# Designing a nanobody against an FMN-dependent NADH-azoreductase

The target was an FMN-dependent NADH-azoreductase from Agrobacterium: MKVFHVNASPRGTISTSLETAEHFLAQLGTAKPIQIDRLNLFSGELPEFGETAAAAKMALFSGAEMSVPQAKAWADVRSVYERLEAADLLVISTPLWNNGTPYALKQFIDIVTQPGWSFGFNPSTGYAPLLTGRKAVLIQASGVYYENIQSGFGSDFNMPYLMDWLDFIGIELAGRIDFSPTVLNMDVNTTKAETLAKAEALALAVAHNGERAHEVTG

The starting binder was a 120-residue nanobody (VHH): QVQLQESGGGLVQPGGSLRLSCTASESIYLFRSMGWYRQISGKERELVARINLYTSKIDYSDSVKGRFTITRDNTKNTVYLQMNSLKRGDTAVYYCNARKSRFDPGNDIWGQGTQVTVSS

Modelled complex:
């Protein structure tokens, strides 16, 4: 099983979303052979999608030739997508920042979400997904916010957005894990133990379902 | 295999109320939407109410707006349909539906159906 782990937390070893993802991956690797391709979105490895990459995209759609810098910028964008395309399982570990998606995770999404790569479009029938047959696990940590918290203590627009994006590109959600709250929580060790137990159970479920997906013979 | 278990159907007089329940055999966080359809005898199955489980947006058919309310309880993996001010025209088999993707409606998950009869 090829796993692409996208880490959107800048906190390194003290990140609760990253710790939960590492626990999930360790348990998954115990249950079946896995190869992990790791992308840390705050390590500086993510190419910019700026003026040169945008111009390369426009040249491609208009049938014009790319300049040498444009071709290089587009190849860098393509190489990130190819890591997603090669994966059987996408694992995203992310904080909940400002009720939404961290900017580096949105940059990753914009890089890999390209027409003809991750989605198609037909003027008569609309959009179609191109990454069907893959699965994803979403892992989020939030400081204050948790499901059914009083109004005035925040909202979660990150997980709904990520789930909608996965559906748009055809990647099936296999599970979601929320580590919350991490701030002002007198029972945080209990919250962590429960979250890690959910990660273990999900890893076993993903390991068994992956076996069924590979049994189709033509 | 995911299963949907419906309950709460029955016989009720016009103006009465019923509450339908639909419990999924796995976490409803895995579904994009859940909802209720009905089949009135001699007609095709029609939407009654749907909730988008990502955004909480709710869609009602015009015939039930203001009378029916769809709600969810994620901890019980359950979606409810509160049916108030029932009319004889609401007599139908009510089916729970779950959808994982906007692009694959042929793979919807259906319950077995529960009969609602509005009669004096």

Residues are numbered sequentially along each chain, not by an antibody scheme. All structures and outcomes were computed by a predictive model, and none was measured.

The site centred on a helical stretch of the target, where acidic D164 and D167 lay among P160, Y161, M163 and F168, with strand and loop residues nearby. At the start, the binder's CDR1 placed Y29 against target E147 and R176, and L30 against L173 and A174, while its R32 formed salt bridges with both helical aspartates. In CDR2, Y54 rested on target M163 and D164. In CDR3, K100 paired with target E172, S101 hydrogen-bonded to D167, R102 engaged both aspartates, and F103 lay against Y127, P129, D167 and F168. Framework N74 hydrogen-bonded to target E147.

1. By the model's reckoning, the T55W mutant, edited in CDR2, was a stronger binder than the starting design. Threonine had made no lasting contact, whereas tryptophan lay against target P160, Y161 and D164. Its broad ring probably covered helical surface that the short threonine could not reach. The edit was carried forward.

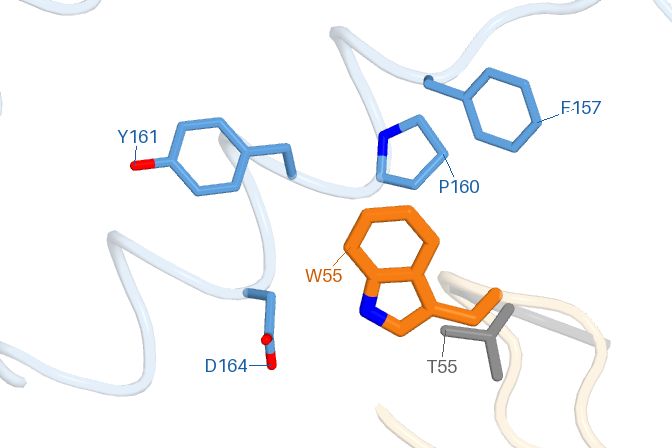
T55W is shown with the old side chain in gray, the new one in orange, and target F157, P160, Y161 and D164 in blue. Each close-up shows one of several predicted models, with close polar atoms joined by dashes; only those that persist from model to model count as bonds in the text.

2. The binder with G106A, in CDR3, was predicted to match the best design so far. Neither residue made steady contact with the target, so the added methyl group apparently had nothing to offer the interface. Glycine was retained.

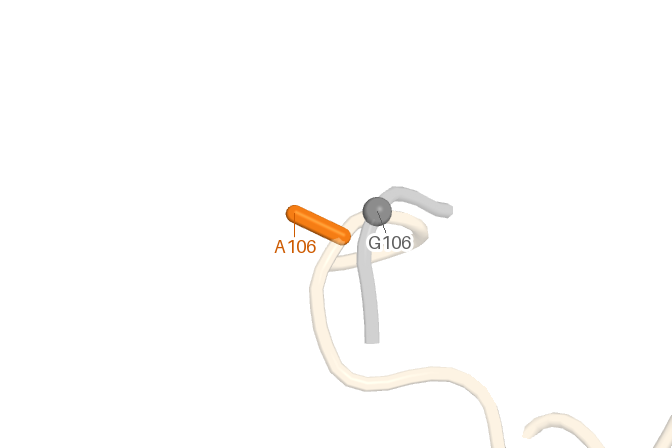
G106A is shown, with no target residue close enough to draw.

3. The CDR2 edit Y54R was computed to reduce affinity greatly. Tyrosine had rested on target M163 and D164. Arginine stayed against M163 and hydrogen-bonded to its backbone, but left D164. Binder K100 also lost its salt bridge to target E172, and binder R102 its packing against F168. Despite the nearby acids, a flexible, charged side chain seemed to suit this position poorly. The edit was dropped.

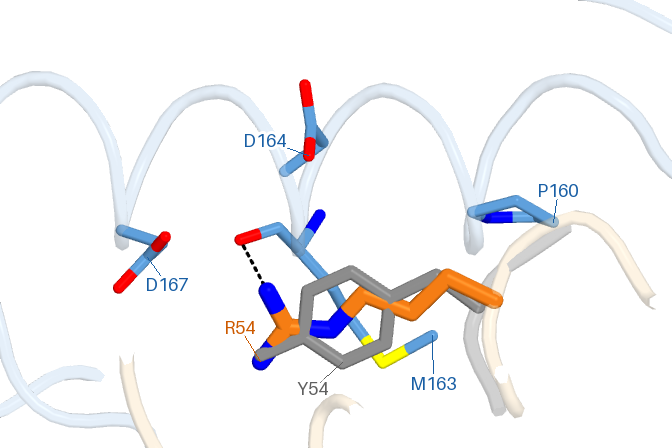
Y54R is shown beside target P160, M163, D164 and D167.

4. The mutant combining R32Y in CDR1 with D104P in CDR3, set against the best design so far, was a stronger predicted binder. R32 gave up its salt bridges to target D164 and D167, and the tyrosine only grazed D167. Position 104 had no steady contact before or after. Elsewhere, binder Y54 and R102 gained packing against target D167, and binder W55 gained a hydrogen bond to D164. Neighbours may have settled better around the aspartates, or proline may have stiffened CDR3, but neither edit was tested alone. Both were carried forward.

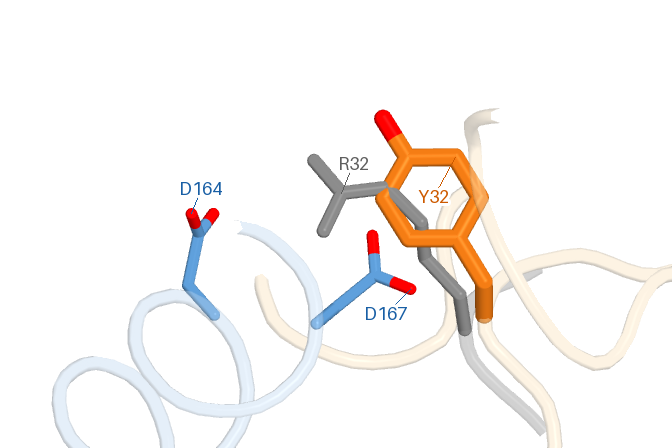
R32Y is shown beside target D164 and D167.

5. The model judged the W55P mutant a far weaker binder than the best design so far. Proline touched only target D164, giving up the tryptophan's contacts with P160 and Y161 and its hydrogen bond. Binder Y54 traded target D167 for P160, and binder Y29 gained packing against E147. Losing the large ring probably hurt, and proline's constrained backbone may also have distorted CDR2. Tryptophan stayed.

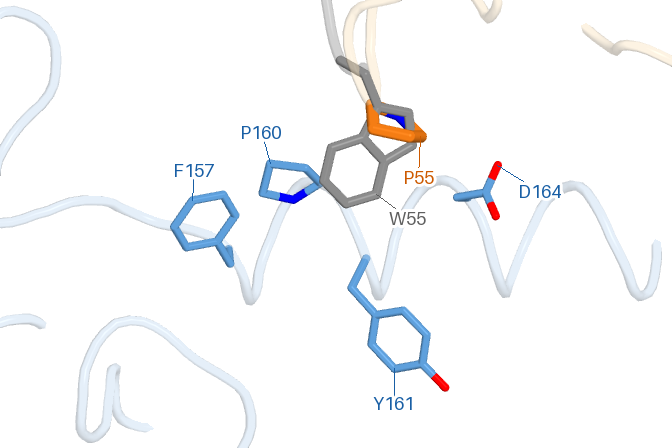
W55P is shown with target F157, P160, Y161 and D164.

6. The binder with Y54V was expected to bind about as well as the best design so far. Valine kept the contacts with target M163 and D164 and exchanged D167 for P160, while binder Y32 settled against D167. Taken with Y54R, this suggested that position 54 needed uncharged packing surface, though not necessarily a ring. The edit was not adopted.

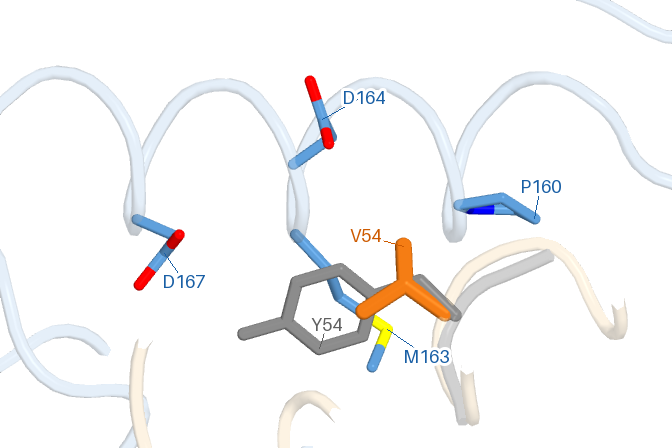
Y54V is shown with target P160, M163, D164 and D167.

7. The CDR1 edit I28L was predicted to enhance affinity. Neither isoleucine nor leucine held any steady contact with the target, so the contacts did not explain the gain. An indirect effect on the loop carrying binder Y29 and L30 was one possibility. The edit was carried forward.

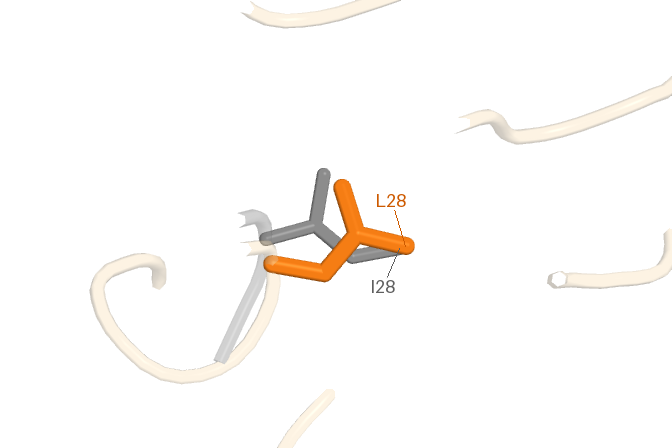
I28L is shown, with no target residue within drawing distance.

8. The N107E mutant, edited in CDR3, was modelled as equivalent in binding to the best design so far. Neither the amide nor the acid engaged the target. Binder F103 gained packing against target D167, without evident benefit. Asparagine was retained.

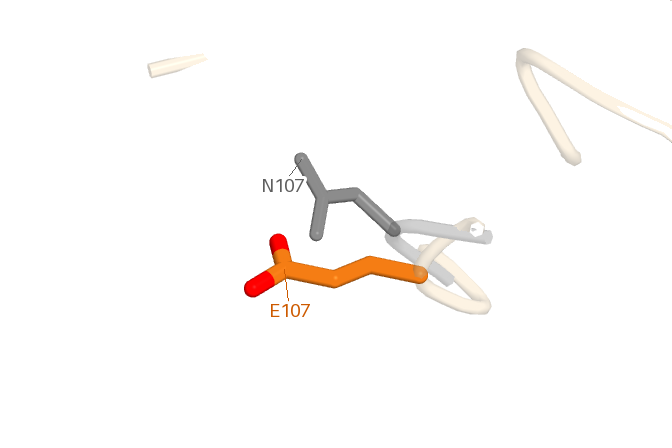
N107E is shown, with no target residue near enough to include.

9. By the model's estimate, the Y29F mutant, edited in CDR1, was a far weaker binder than the best design so far. Tyrosine had hydrogen-bonded to target E147 and lain against M163 and R176. Phenylalanine lacks the hydroxyl group, but the mutant could not be placed reliably on the target, so the decline could not be traced to any particular contact. The edit was dropped.

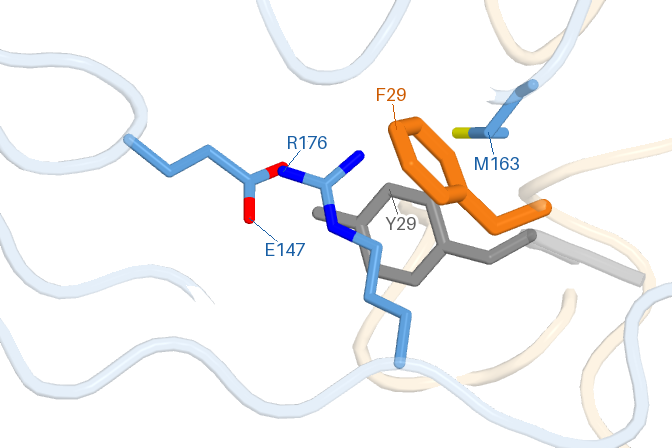
Y29F is shown laid onto the earlier design's pose, with target E147, M163 and R176.

10. The binder with Y29E matched the best design so far in predicted strength. Glutamate stayed against target R176 but lost M163 and the hydrogen bond to E147, and binder Y54 came away from D167. That hydrogen bond therefore appeared dispensable, and its loss alone could not account for Y29F. An acid near the positive R176 may have offered compensation, although no salt bridge was seen. Tyrosine was retained.

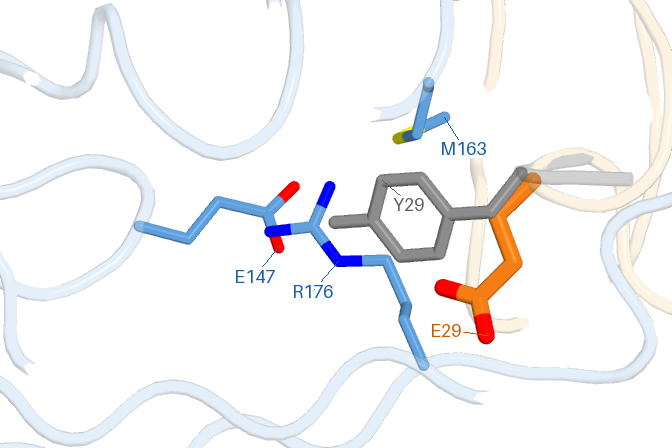
Y29E is shown beside target E147, M163 and R176.

11. The W55I edit reduced the computed affinity. Isoleucine merely brushed target P160, where tryptophan had covered P160, Y161 and D164 and supplied a hydrogen bond. Binder Y54 also lost contact with target D167. Hydrophobic character alone seemed insufficient without the reach and flat face of the indole ring. Tryptophan stayed.

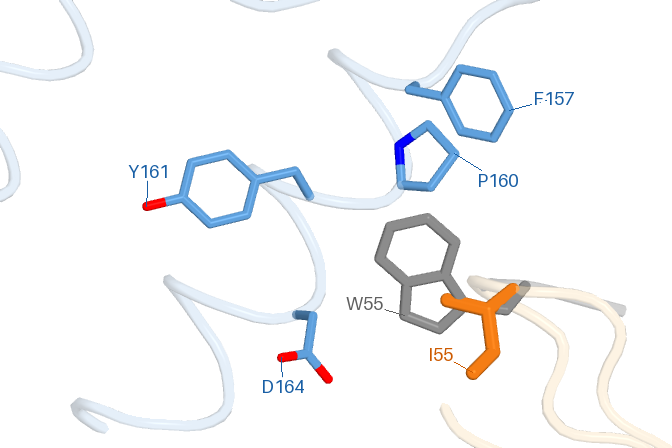
W55I is shown with target F157, P160, Y161 and D164.

12. The F103D mutant, edited in CDR3, was a much weaker predicted binder than the best design so far. Phenylalanine had nestled against target Y127, P129 and F168, of which aspartate kept only P129. Binder S101 also lost its hydrogen bond to target D167. A short acid probably suited this nonpolar patch poorly and may have been repelled by D167. The edit was dropped.

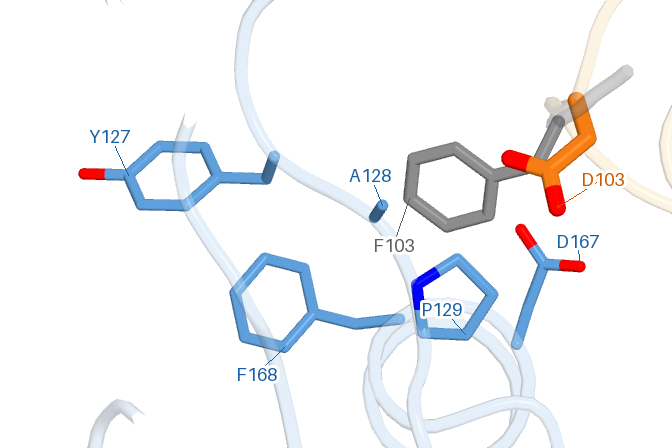
F103D is shown with target Y127, A128, P129, D167 and F168.

13. The model rated the F103Q mutant a weaker binder than the best design so far. Glutamine likewise kept target P129 and lost Y127 and F168. The decline with a neutral residue suggested that the ring's packing mattered in itself, and that aspartate's charge or shorter reach had added a further cost. Phenylalanine stayed.

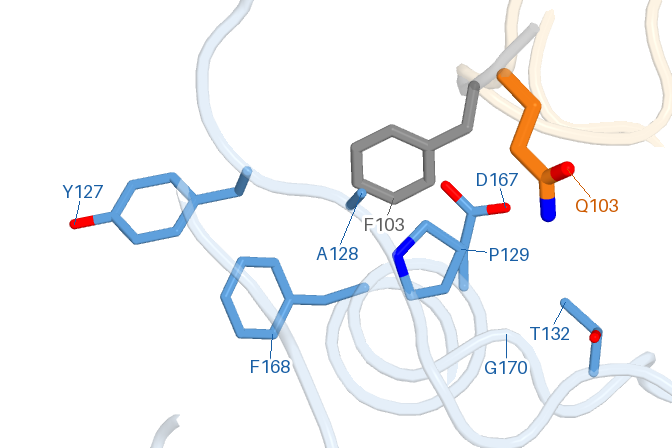
F103Q is shown among target residues including Y127, P129, D167 and F168.

14. The binder with W55T, a return to the starting residue, was predicted to underperform the best design so far. Threonine held none of the tryptophan's contacts. Binder L30 lost target A174 and binder Y54 lost D167, although binder F103 picked up A128. Tryptophan thus appeared to remain valuable alongside the later edits, and it was kept.

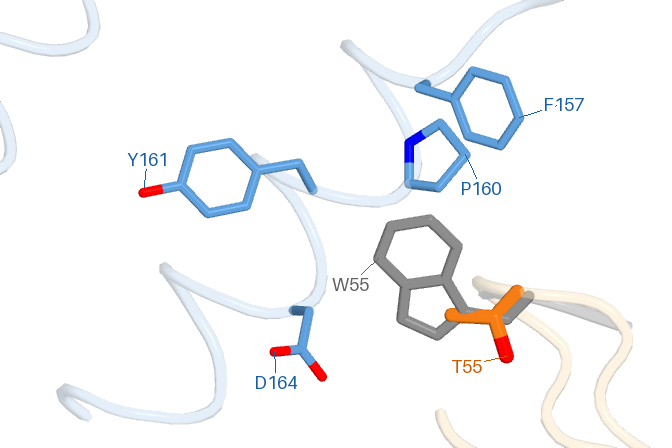
W55T is shown with target F157, P160, Y161 and D164.

15. The CDR3 edit S101R sharply reduced the modelled affinity. Serine had hydrogen-bonded to target D167, whereas arginine scarcely touched it and formed no salt bridge. Opposite charges need suitable geometry to pair, and arginine was probably too long for a place that fitted a small hydroxyl group. The edit was dropped.

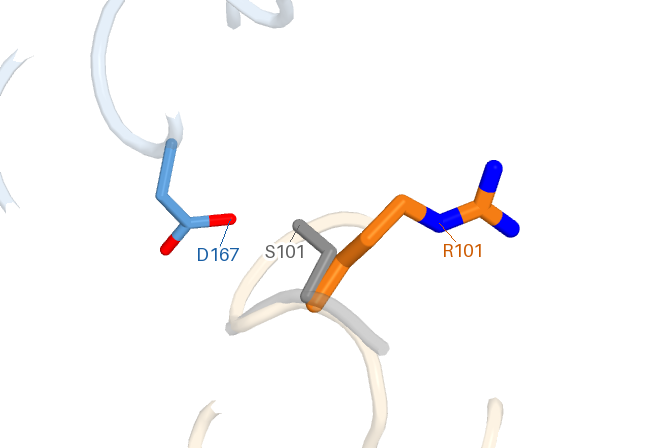
S101R is shown beside target D167.

16. The P105D mutant, edited in CDR3, was computed to be an equivalent binder to the best design so far. Neither residue made lasting contact with the target, and the loop apparently tolerated both the new charge and the loss of proline's rigidity. Proline was retained.

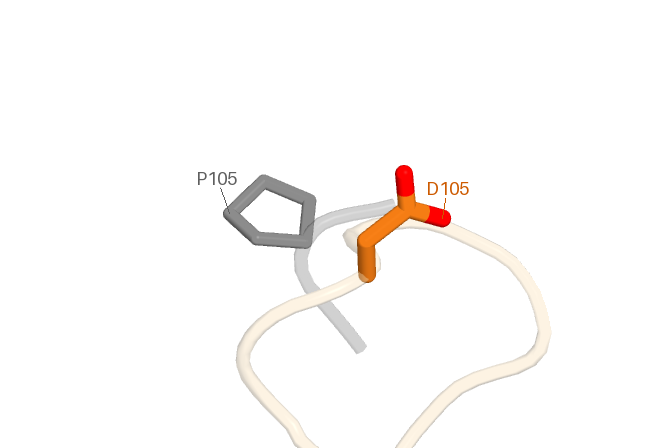
P105D is shown, with no target residue close enough to appear.

17. By the model's reckoning, the S101N mutant bound more weakly than the best design so far. Asparagine can donate hydrogen bonds, yet it only skimmed target D167 and did not reproduce serine's bond. Together with the larger loss for arginine, this suggested that size mattered here as well as polarity. Serine stayed.

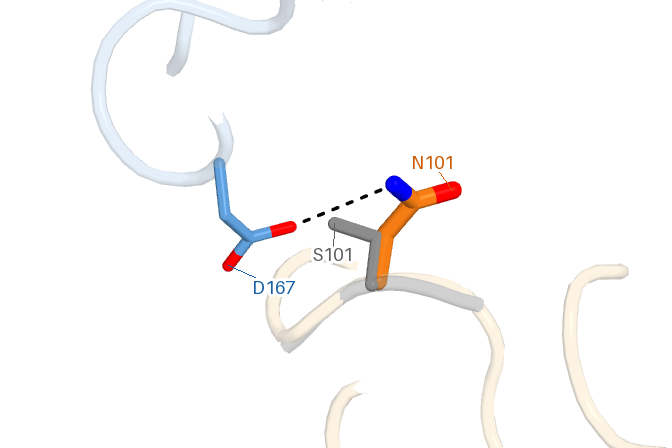
S101N is shown beside target D167.

18. The binder with L30P, in CDR1, was predicted to fall far short of the best design so far. Leucine had lain against target L173 and A174, while proline made only glancing contact with L173. Binder Y29 also lost its hydrogen bond to target E147. Proline probably both removed hydrophobic packing and altered the course of the loop. The edit was dropped.

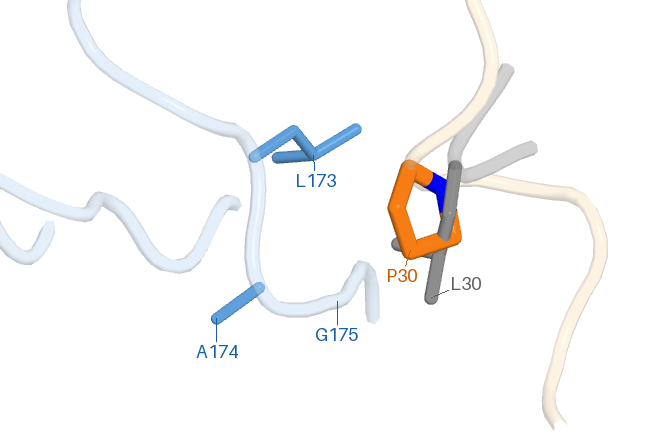
L30P is shown with target L173, A174 and G175.

The best design overall was mutant 7, which carried I28L, R32Y, T55W and D104P and was predicted to bind far more strongly than the starting design, through a confidently modelled interface.

Its sequence was: QVQLQESGGGLVQPGGSLRLSCTASESLYLFYSMGWYRQISGKERELVARINLYWSKIDYSDSVKGRFTITRDNTKNTVYLQMNSLKRGDTAVYYCNARKSRFPPGNDIWGQGTQVTVSS

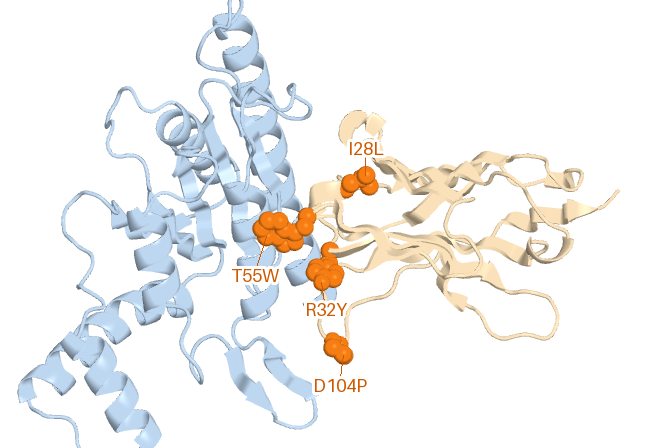
The final complex is shown with the target in pale blue, the binder in pale orange, and side chains that differ from the start as orange spheres.

Against this target, the predictions favoured a binder that combined well-placed polar bonds to D164 and D167 with packing on the surrounding nonpolar surface. On the binder, that meant tryptophan at 55 over target P160 and Y161, phenylalanine at 103 against Y127, P129 and F168, leucine at 30 against L173 and A174, and a small serine at 101 to bond with D167. Binder R102 paired with both aspartates and N74 bonded to target E147, although neither was tested by an edit. Position 54 accepted tyrosine or valine, and position 29 tyrosine or glutamate. Leucine at 28 and the pairing of Y32 with P104 were also favoured, despite little or no direct contact, while the edits at 105 to 107 made no clear difference.

The predictions disfavoured proline at binder positions 30 and 55, smaller replacements for W55, polar replacements for F103, larger residues at 101 and phenylalanine at 29. They also disfavoured arginine at 54 or 101: although the site was acidic, fit appeared to count for more than added positive charge.